Reading a Thioesterase Surface, One Side Chain at a Time

A tryptophan sits on the surface of this target, next to two glycines that leave its broad ring open to a partner. The protein is an acyl-CoA thioester hydrolase, one of the enzymes that cut fatty acyl groups from coenzyme A. The binder is a 66-residue minibinder that uses two helices to cover the site.

Target sequence: MTTDPRLPDRVPTLRTQARPADVNMHGDIFGGWIMAQVDIAGGIAAAWRAKGRVATVAVKEFVFKQPVLVGDVLSFFTEIDHVGHTSVTVRVEVYAQRTPSNVEVIKVTEALLTYVAVGEDRRPRPVDQPVERP

Starting binder: SSFMEGMDPEEQVRYVFEQAFEFAKREGLRTLRLLAHFLEYQIKKRPEFKEVLEEVKKKVEEAINQ

Co-folded model of the target and the binder:
Amino acid sequence: MTTDPRLPDRVPTLRTQARPADVNMHGDIFGGWIMAQVDIAGGIAAAWRAKGRVATVAVKEFVFKQPVLVGDVLSFFTEIDHVGHTSVTVRVEVYAQRTPSNVEVIKVTEALLTYVAVGEDRRPRPVDQPVERP
Amino acid sequence: SSFMEGMDPEEQVRYVFEQAFEFAKREGLRTLRLLAHFLEYQIKKRPEFKEVLEEVKKKVEEAINQ
Repeated sequence: MTTDPRLPDRVPTLRTQARPADVNMHGDIFGGWIMAQVDIAGGIAAAWRAKGRVATVAVKEFVFKQPVLVGDVLSFFTEIDHVGHTSVTVRVEVYAQRTPSNVEVIKVTEALLTYVAVGEDRRPRPVDQPVERP
Repeated sequence: SSFMEGMDPEEQVRYVFEQAFEFAKREGLRTLRLLAHFLEYQIKKRPEFKEVLEEVKKKVEEAINQ
């Protein structure tokens, strides 16, 4: 089959369920919602690495591999791909489990997003020089 | 998907990204900015659709600046 039957053996950065409100007029979960959830997961990972606030500055890759259905439980796994002077690039992989048959795991999205560490003035700062006393 | 199959490719791209724009407006500024970045990526990936993608991107940028 074309699906991976197992989740990565680690804690996902984000886990949420696809809701009816996110469905387009044809009954499919809309890619815009997936894009937004991917950005949230990537931002969490980047913020931890930068020890502070980050802002999205680029989408480097974004692949919709398989459709997401209403009721799918989505797990978002993140990995730091690259750390620049002020930037953190994060790889995000998204897996779906379908209720009531959560035994099947489907990789639905893969993306690569770049974030910039920002200070209190929202200007770029070095990743490894966090703002003291946030 | 049969609805989309009745459209030419440019019409399909416009429909998809105008739906993304409507969603982003409901979600707020962060999602609008994310969509602008995604459109920049798409323009590079799919240059055959540059014109329609730039049209939607302009609408997104106008919404950001309101």

The tryptophan is the target's Trp33. Around it lie Phe30, Gly31 and Gly32, then Met35 and Asp39 further along the same stretch, and a strand running from Thr56 to Phe64. In the starting design, Phe23 on the binder's first helix covers Phe30, Gly32 and Trp33. The second helix supplies Arg30, which forms a salt bridge with the target's Asp39, and then Leu34, Leu35, His37, Phe38 and Tyr41, which run across Met35 and the strand. Phe3, in the binder's opening loop, rests on His26.

Everything here is computed, not measured: the structures are predicted, and each effect comes from comparing how a structure prediction model scores the interfaces. Each variant is built on the running best, the best-scoring design up to that point.

Problem: Ala20 is a small residue on the binder's first helix, touching the target's Phe30. What happens with a longer, greasy side chain there, Ala20Met?

Solution: The variant ranks better and becomes the running best. Met20 now lies against Gly32 and Met35 of the target, while the neighboring Gln19 lets go of Phe30. The likely reason is size: methionine can cover nonpolar surface that alanine is too short to reach.

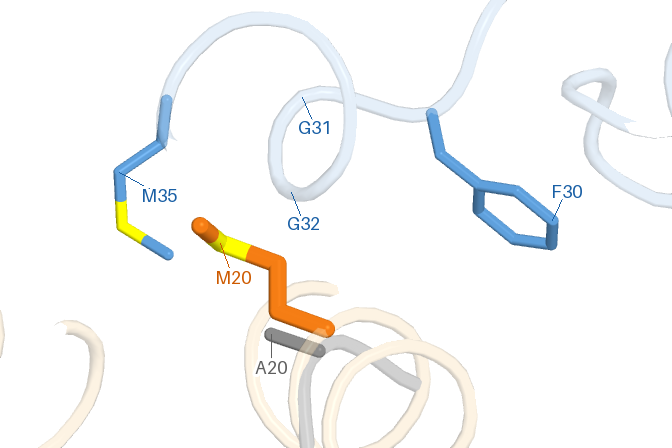
Ala20Met on the binder, with the old side chain in gray, the new one in orange and the target's Phe30, Gly31, Gly32 and Met35 in blue. In every panel, a dashed line is a polar contact in that particular model; only those that persist from model to model count as bonds in the text.

Problem: Met20 touches Gly32 and Met35, and Leu34 on the second helix touches Met35 and Asp39. How does the interface respond to two polar edits, Met20Thr and Leu34Glu?

Solution: This variant is predicted to bind far more weakly, so the running best stays. The model no longer places either new side chain with confidence. Glutamate would bring a negative charge close to the target's Asp39, a plausible source of trouble, but the paired edits can't be separated.

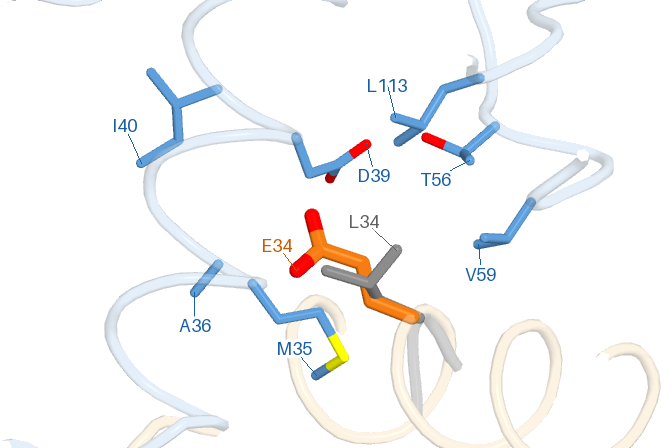
Leu34Glu, the variant laid onto the earlier design's pose, near the target's Met35, Asp39, Thr56 and Leu113.

Problem: Leu34 covers Met35 and Asp39. His37 packs on the target's Thr56 and Val57, and its side chain hydrogen-bonds to their backbone. Can Leu34Met and His37Lys stand in for them?

Solution: By the score the variant is far inferior, and the running best is kept. No dependable placement remains from which to read new contacts. Lysine's charge may sit poorly beside Val57, though the methionine could share the blame.

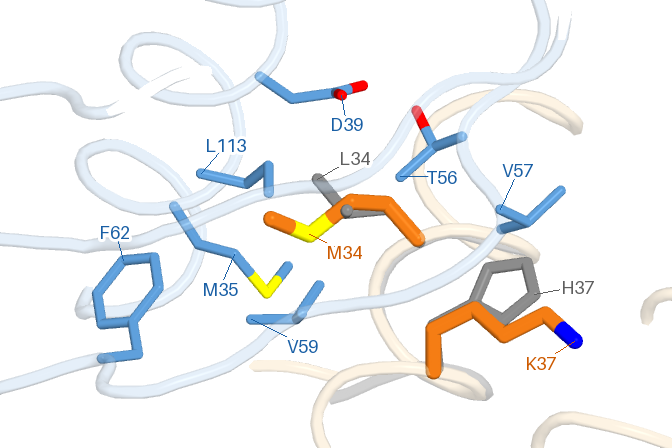
Leu34Met and His37Lys, with the target's Met35, Asp39, Thr56, Val57 and Val59.

Problem: Phe23 lies on Gly32 and Trp33, while Phe38 on the second helix fills the space among Met35, Val59, Phe62 and Phe64. What do Phe23Thr and Phe38Trp do together?

Solution: The variant ranks far worse and is not carried forward. The predicted complex is too uncertain to show where either residue goes. One edit removes an aromatic ring near Trp33 and the other adds bulk among packed side chains; either could hurt, and this pairing can't say which.

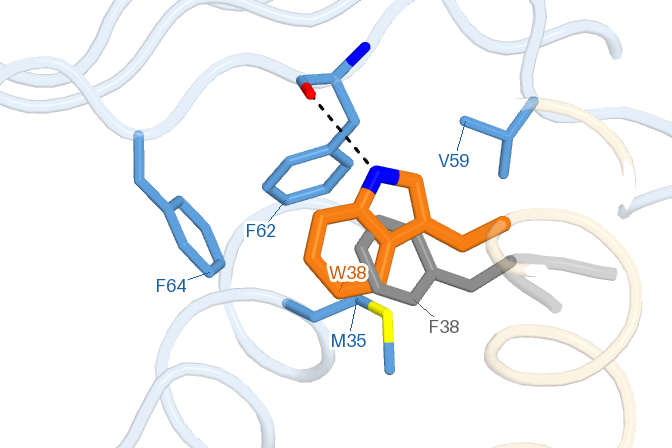
Phe38Trp on the binder, near the target's Met35, Val59, Phe62 and Phe64.

Problem: What if charge arrives at both greasy spots, with Phe23Asp over Gly32 and Trp33 and Leu34Arg over Met35 and Asp39?

Solution: Predicted binding becomes far weaker, and the running best holds its place. The model has no firm position for the new residues. An aspartate offers little to a tryptophan surface, which is a reasonable suspicion. The arginine, despite its possible attraction to Asp39, does not rescue the pair.

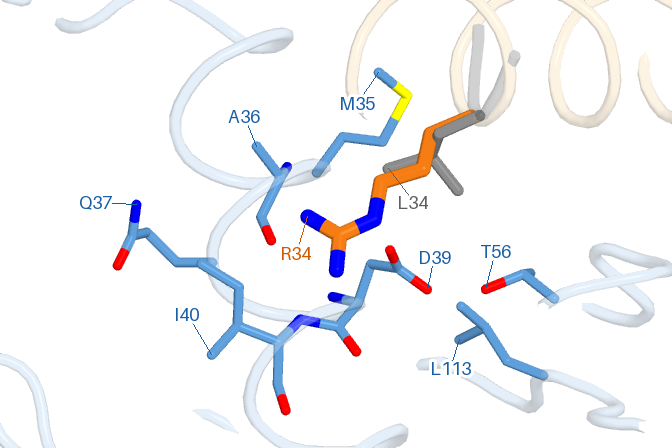
Leu34Arg, the variant laid onto the earlier design's pose, near the target's Met35, Ala36, Asp39 and Leu113.

Problem: Phe3 packs on the target's His26, and Phe23 on Gly32 and Trp33. Do Phe3Met and Phe23Tyr, both fairly conservative, shift the balance?

Solution: The variant scores about level with the running best, which remains in place. Met3 still rests on His26, and Tyr23 still covers Gly32 and Trp33 while also meeting Phe30. Tyrosine keeps the aromatic ring, which probably explains why the contacts survive.

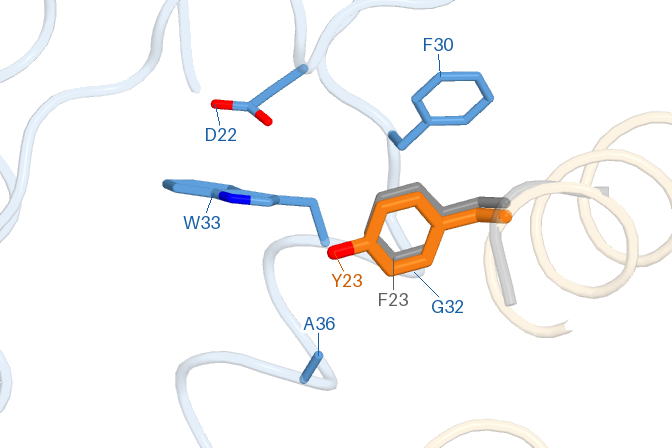
Phe23Tyr on the binder, beside the target's Phe30, Gly32 and Trp33.

Problem: Arg26, on the first helix, only grazes Phe30, whereas Phe38 is buried against Met35, Val59, Phe62 and Phe64. How does the design take Arg26Asn with Phe38Trp?

Solution: It ranks far worse, leaving the running best unchanged. Neither new residue has a trustworthy position. Tryptophan's extra size at position 38 is again a possible cause, but here too it comes with a companion edit.

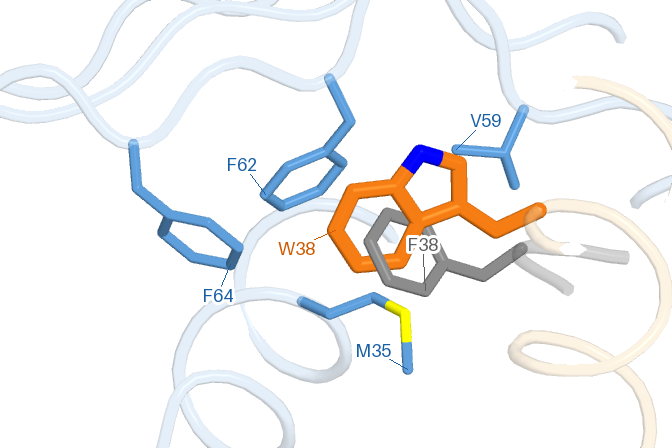
Phe38Trp in the variant that also carries Arg26Asn, with the target's Met35, Val59, Phe62 and Phe64.

Problem: Phe3 in the binder's loop has one partner, the target's His26. Does it matter if the ring becomes smaller and more polar, as in Phe3His?

Solution: Hardly at all: the variant is rated about equal, and the running best is retained. His3 packs on His26 just as Phe3 does. Both side chains are flat aromatic rings, which may be all this contact asks for.

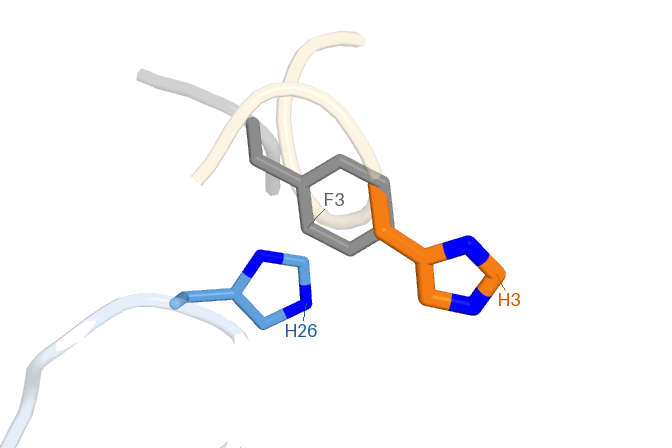
Phe3His, with the old binder laid onto the new pose, beside the target's His26.

Problem: Tyr41, on the second helix, packs on Val59, Lys60, Glu61 and Phe62, and its side chain hydrogen-bonds to the backbone of Phe62. Could a compact greasy residue do the job, through Tyr41Val?

Solution: The variant is predicted to bind far more weakly and is set aside. Val41 has no reliable placement against the target. Valine lacks both the ring and the hydroxyl group, so it probably cannot replace either the packing or the hydrogen bond.

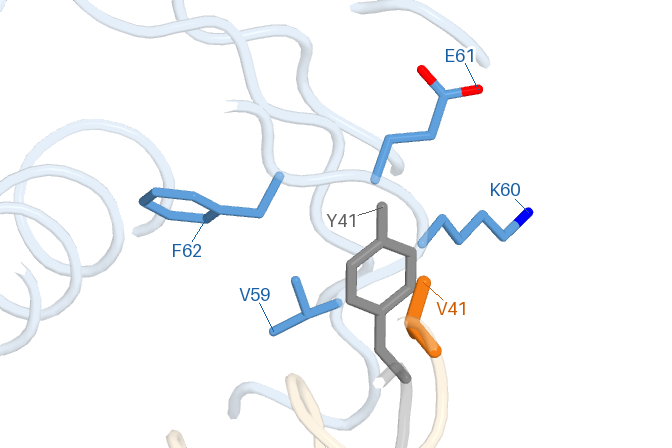
Tyr41Val on the binder, with the target's Val59, Lys60, Glu61 and Phe62.

Problem: Leu35 sits on the target's Met35. Is a larger, aromatic side chain, Leu35Phe, an improvement?

Solution: By the score it is inferior, and the running best stands. Phe35 still packs on Met35, so the contacts alone don't explain the drop. Perhaps the bulkier ring fits less comfortably in the same space.

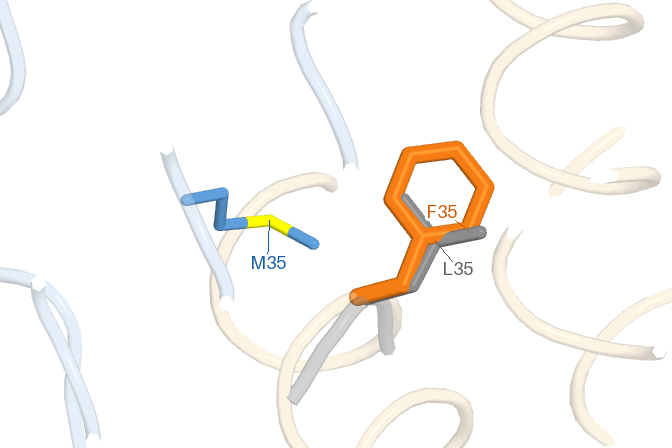
Leu35Phe on the binder, against the target's Met35.

Problem: Tyr41 holds the Val59 to Phe62 stretch by packing and by a hydrogen bond to the backbone of Phe62. What remains if the side chain is cut back to a stub, Tyr41Ala?

Solution: Very little, and the variant ranks far worse; the running best is unchanged. Ala41 makes only a faint contact with Val59. The simplest reading is lost size, along with the lost hydroxyl.

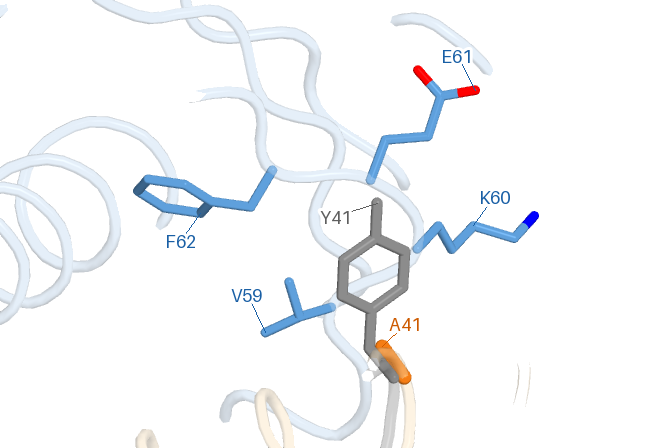
Tyr41Ala on the binder, with the target's Val59, Lys60, Glu61 and Phe62.

Problem: Arg26 skims Phe30, and Phe38 packs on Met35, Val59, Phe62 and Phe64. What follows from Arg26Asn together with Phe38Tyr?

Solution: This one ranks worse, so it goes no further. Tyr38 keeps Met35, Val59 and Phe62 but gives up Phe64, while Asn26 has no lasting contact with the target. The shorter asparagine may reach less well than arginine, though the loss can't be assigned to either edit.

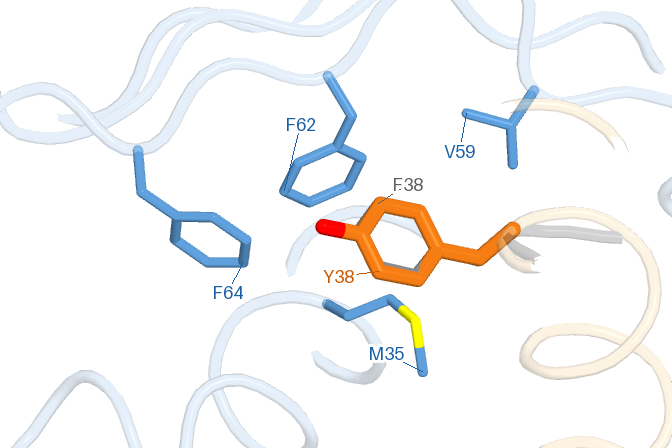
Phe38Tyr in the variant that also carries Arg26Asn, near the target's Met35, Val59, Phe62 and Phe64.

Problem: Phe23 covers Gly32 and Trp33, and His37 packs on Thr56 and Val57 while hydrogen-bonding to their backbone. How do Phe23Asp and His37Asn fare as a pair?

Solution: Far worse in the ranking, and the running best is kept. The model gives no settled pose for the two new residues. Aspartate swaps an aromatic surface for a charge beside Trp33, a likely weakness, but the asparagine's share is unknown.

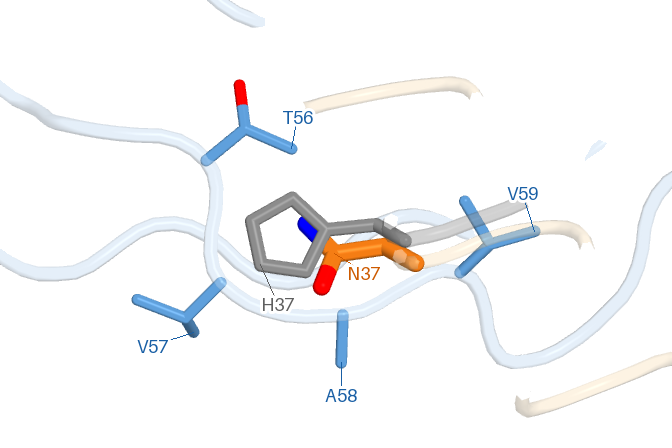
His37Asn on the binder, near the target's Thr56, Val57, Ala58 and Val59.

Problem: Thr31, early in the second helix, brushes Met35 and Ala36. Phe38 packs on Met35, Val59, Phe62 and Phe64. What comes of Thr31Val with Phe38Tyr?

Solution: The variant is superior by the score and becomes the running best. Val31 lightly touches Ala36, and Tyr38 keeps Met35, Val59 and Phe62 without Phe64. Valine is less polar than threonine, which may suit Ala36, but the listed contacts don't grow, so the gain is not really explained.

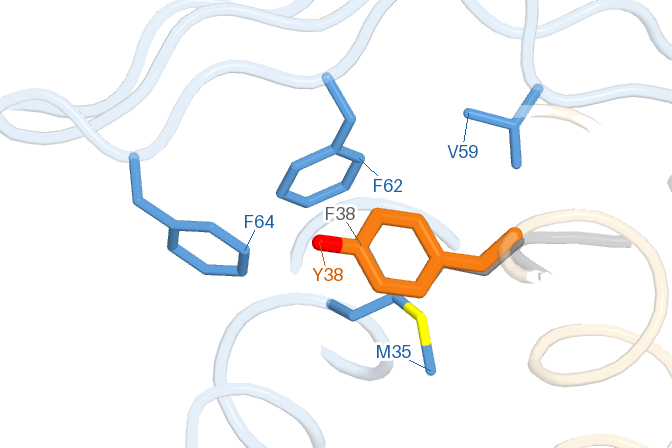
Phe38Tyr in the variant that also carries Thr31Val, with the target's Met35, Val59, Phe62 and Phe64.

Problem: Arg26 makes only slight contact with Phe30. Would an aromatic residue be a better neighbor for that ring, as Arg26Tyr?

Solution: The prediction says no: binding is modelled as far weaker, and the running best stays. Tyr26 finds no stable contact with the target. Arginine's modest contact doesn't account for so large a loss; its positive charge or length may matter in ways the contacts don't show.

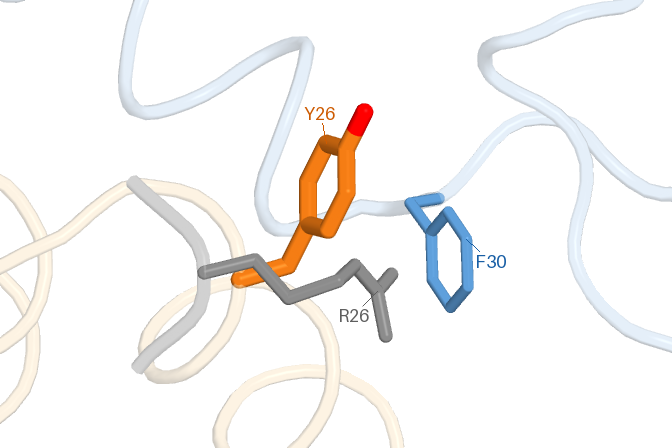
Arg26Tyr on the binder, beside the target's Phe30.

Problem: Tyr38 now packs on Met35, Val59 and Phe62. Can a polar side chain without a ring, Tyr38Gln, hold that spot?

Solution: It ranks far worse and is dropped. Gln38 cannot be placed with any confidence. With no other edit involved, the likely cause is polarity: an amide is a poor match for the greasy side chains around it.

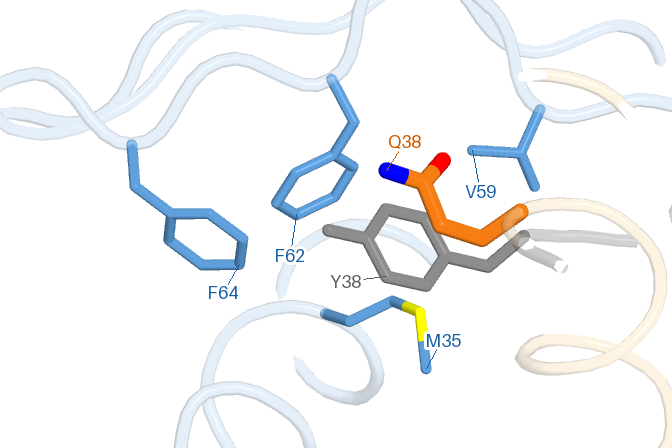
Tyr38Gln on the binder, near the target's Met35, Val59, Phe62 and Phe64.

Problem: His37 packs on Thr56, Val57 and Ala58 and hydrogen-bonds to the backbone of Thr56 and Val57. Tyr38 packs on Met35, Val59 and Phe62. What if both become purely greasy, with His37Leu and Tyr38Val?

Solution: The variant ranks better and takes over as the running best. Leu37 gives up the hydrogen bonds but packs on Thr56, Val57, Ala58 and Val59, and Val38 keeps all three of its partners. Nearby, Tyr41 loses Val59 and its hydrogen bond to Phe62, while Gln42 gains one to that backbone and Tyr15 gains one to Asn24. Greasy side chains suit this largely nonpolar strand, a fair guess at the cause, with credit shared between the edits.

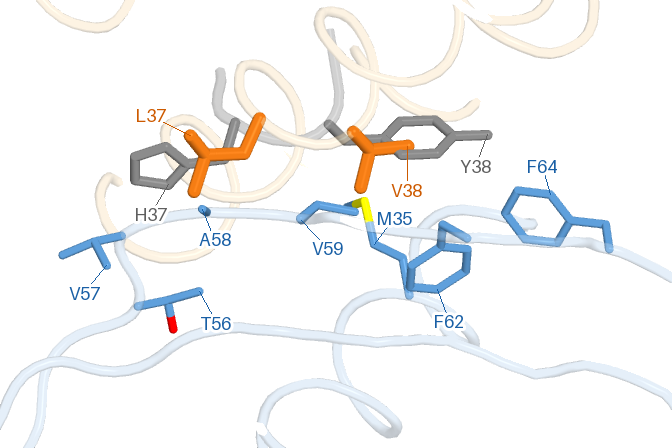
His37Leu and Tyr38Val on the binder, with the target's Met35, Thr56, Val57, Ala58, Val59 and Phe62.

Problem: Phe3 packs on His26 and Gln19 on Phe30. Does Phe3His with Gln19Met alter the outcome?

Solution: The score barely moves, and the running best stays. His3 still packs on His26, while Met19 only skims Asn24 and Phe30. These edge contacts seem to contribute little to the difference between designs.

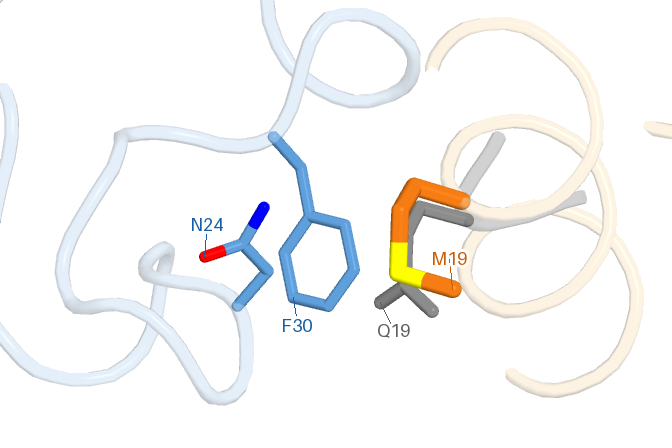
Gln19Met on the binder, near the target's Asn24 and Phe30.

The overall best is therefore the variant with His37Leu and Tyr38Val, which also carries Ala20Met and Thr31Val from earlier. It ranks far better than the starting design, and its interface is predicted with confidence. Whether it binds in reality is unknown.

Final binder: SSFMEGMDPEEQVRYVFEQMFEFAKREGLRVLRLLALVLEYQIKKRPEFKEVLEEVKKKVEEAINQ

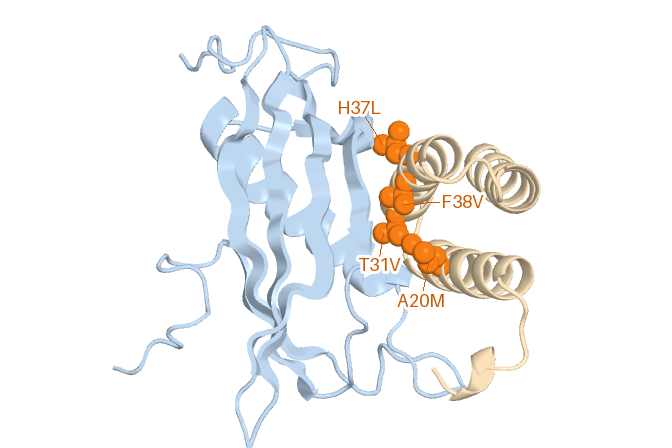
The whole final complex, with the target in pale blue, the binder in pale orange and the side chains that differ from the start as orange spheres.

What does this target want from a binder? Around Trp33 and Phe30, the predictions favor an aromatic residue at position 23: tyrosine holds level there alongside another edit, while threonine and aspartate appear only in losing pairs. At position 20 they favor methionine over alanine. Over Met35, leucine is the safe choice at position 35, where phenylalanine alone ranks worse, and at position 34, where glutamate, arginine and methionine all fail in company.

Along the strand, position 38 accepts phenylalanine, tyrosine or valine in designs that lead, but not glutamine; tryptophan fails twice, each time with a partner edit. Leucine works at position 37 beside Val38, whereas lysine and asparagine appear only in losing pairs. Tyrosine belongs at position 41, since valine and alanine each cost a great deal on their own.

Arginine is favored at position 26, for reasons the contacts leave unclear. Arg30 keeps its salt bridge with Asp39 in the final design, but no variant tests it. Positions 3 and 19 look tolerant. Above all, the predictions advise against placing polar or charged side chains over the greasy center, and against assuming that a bigger ring is a better one.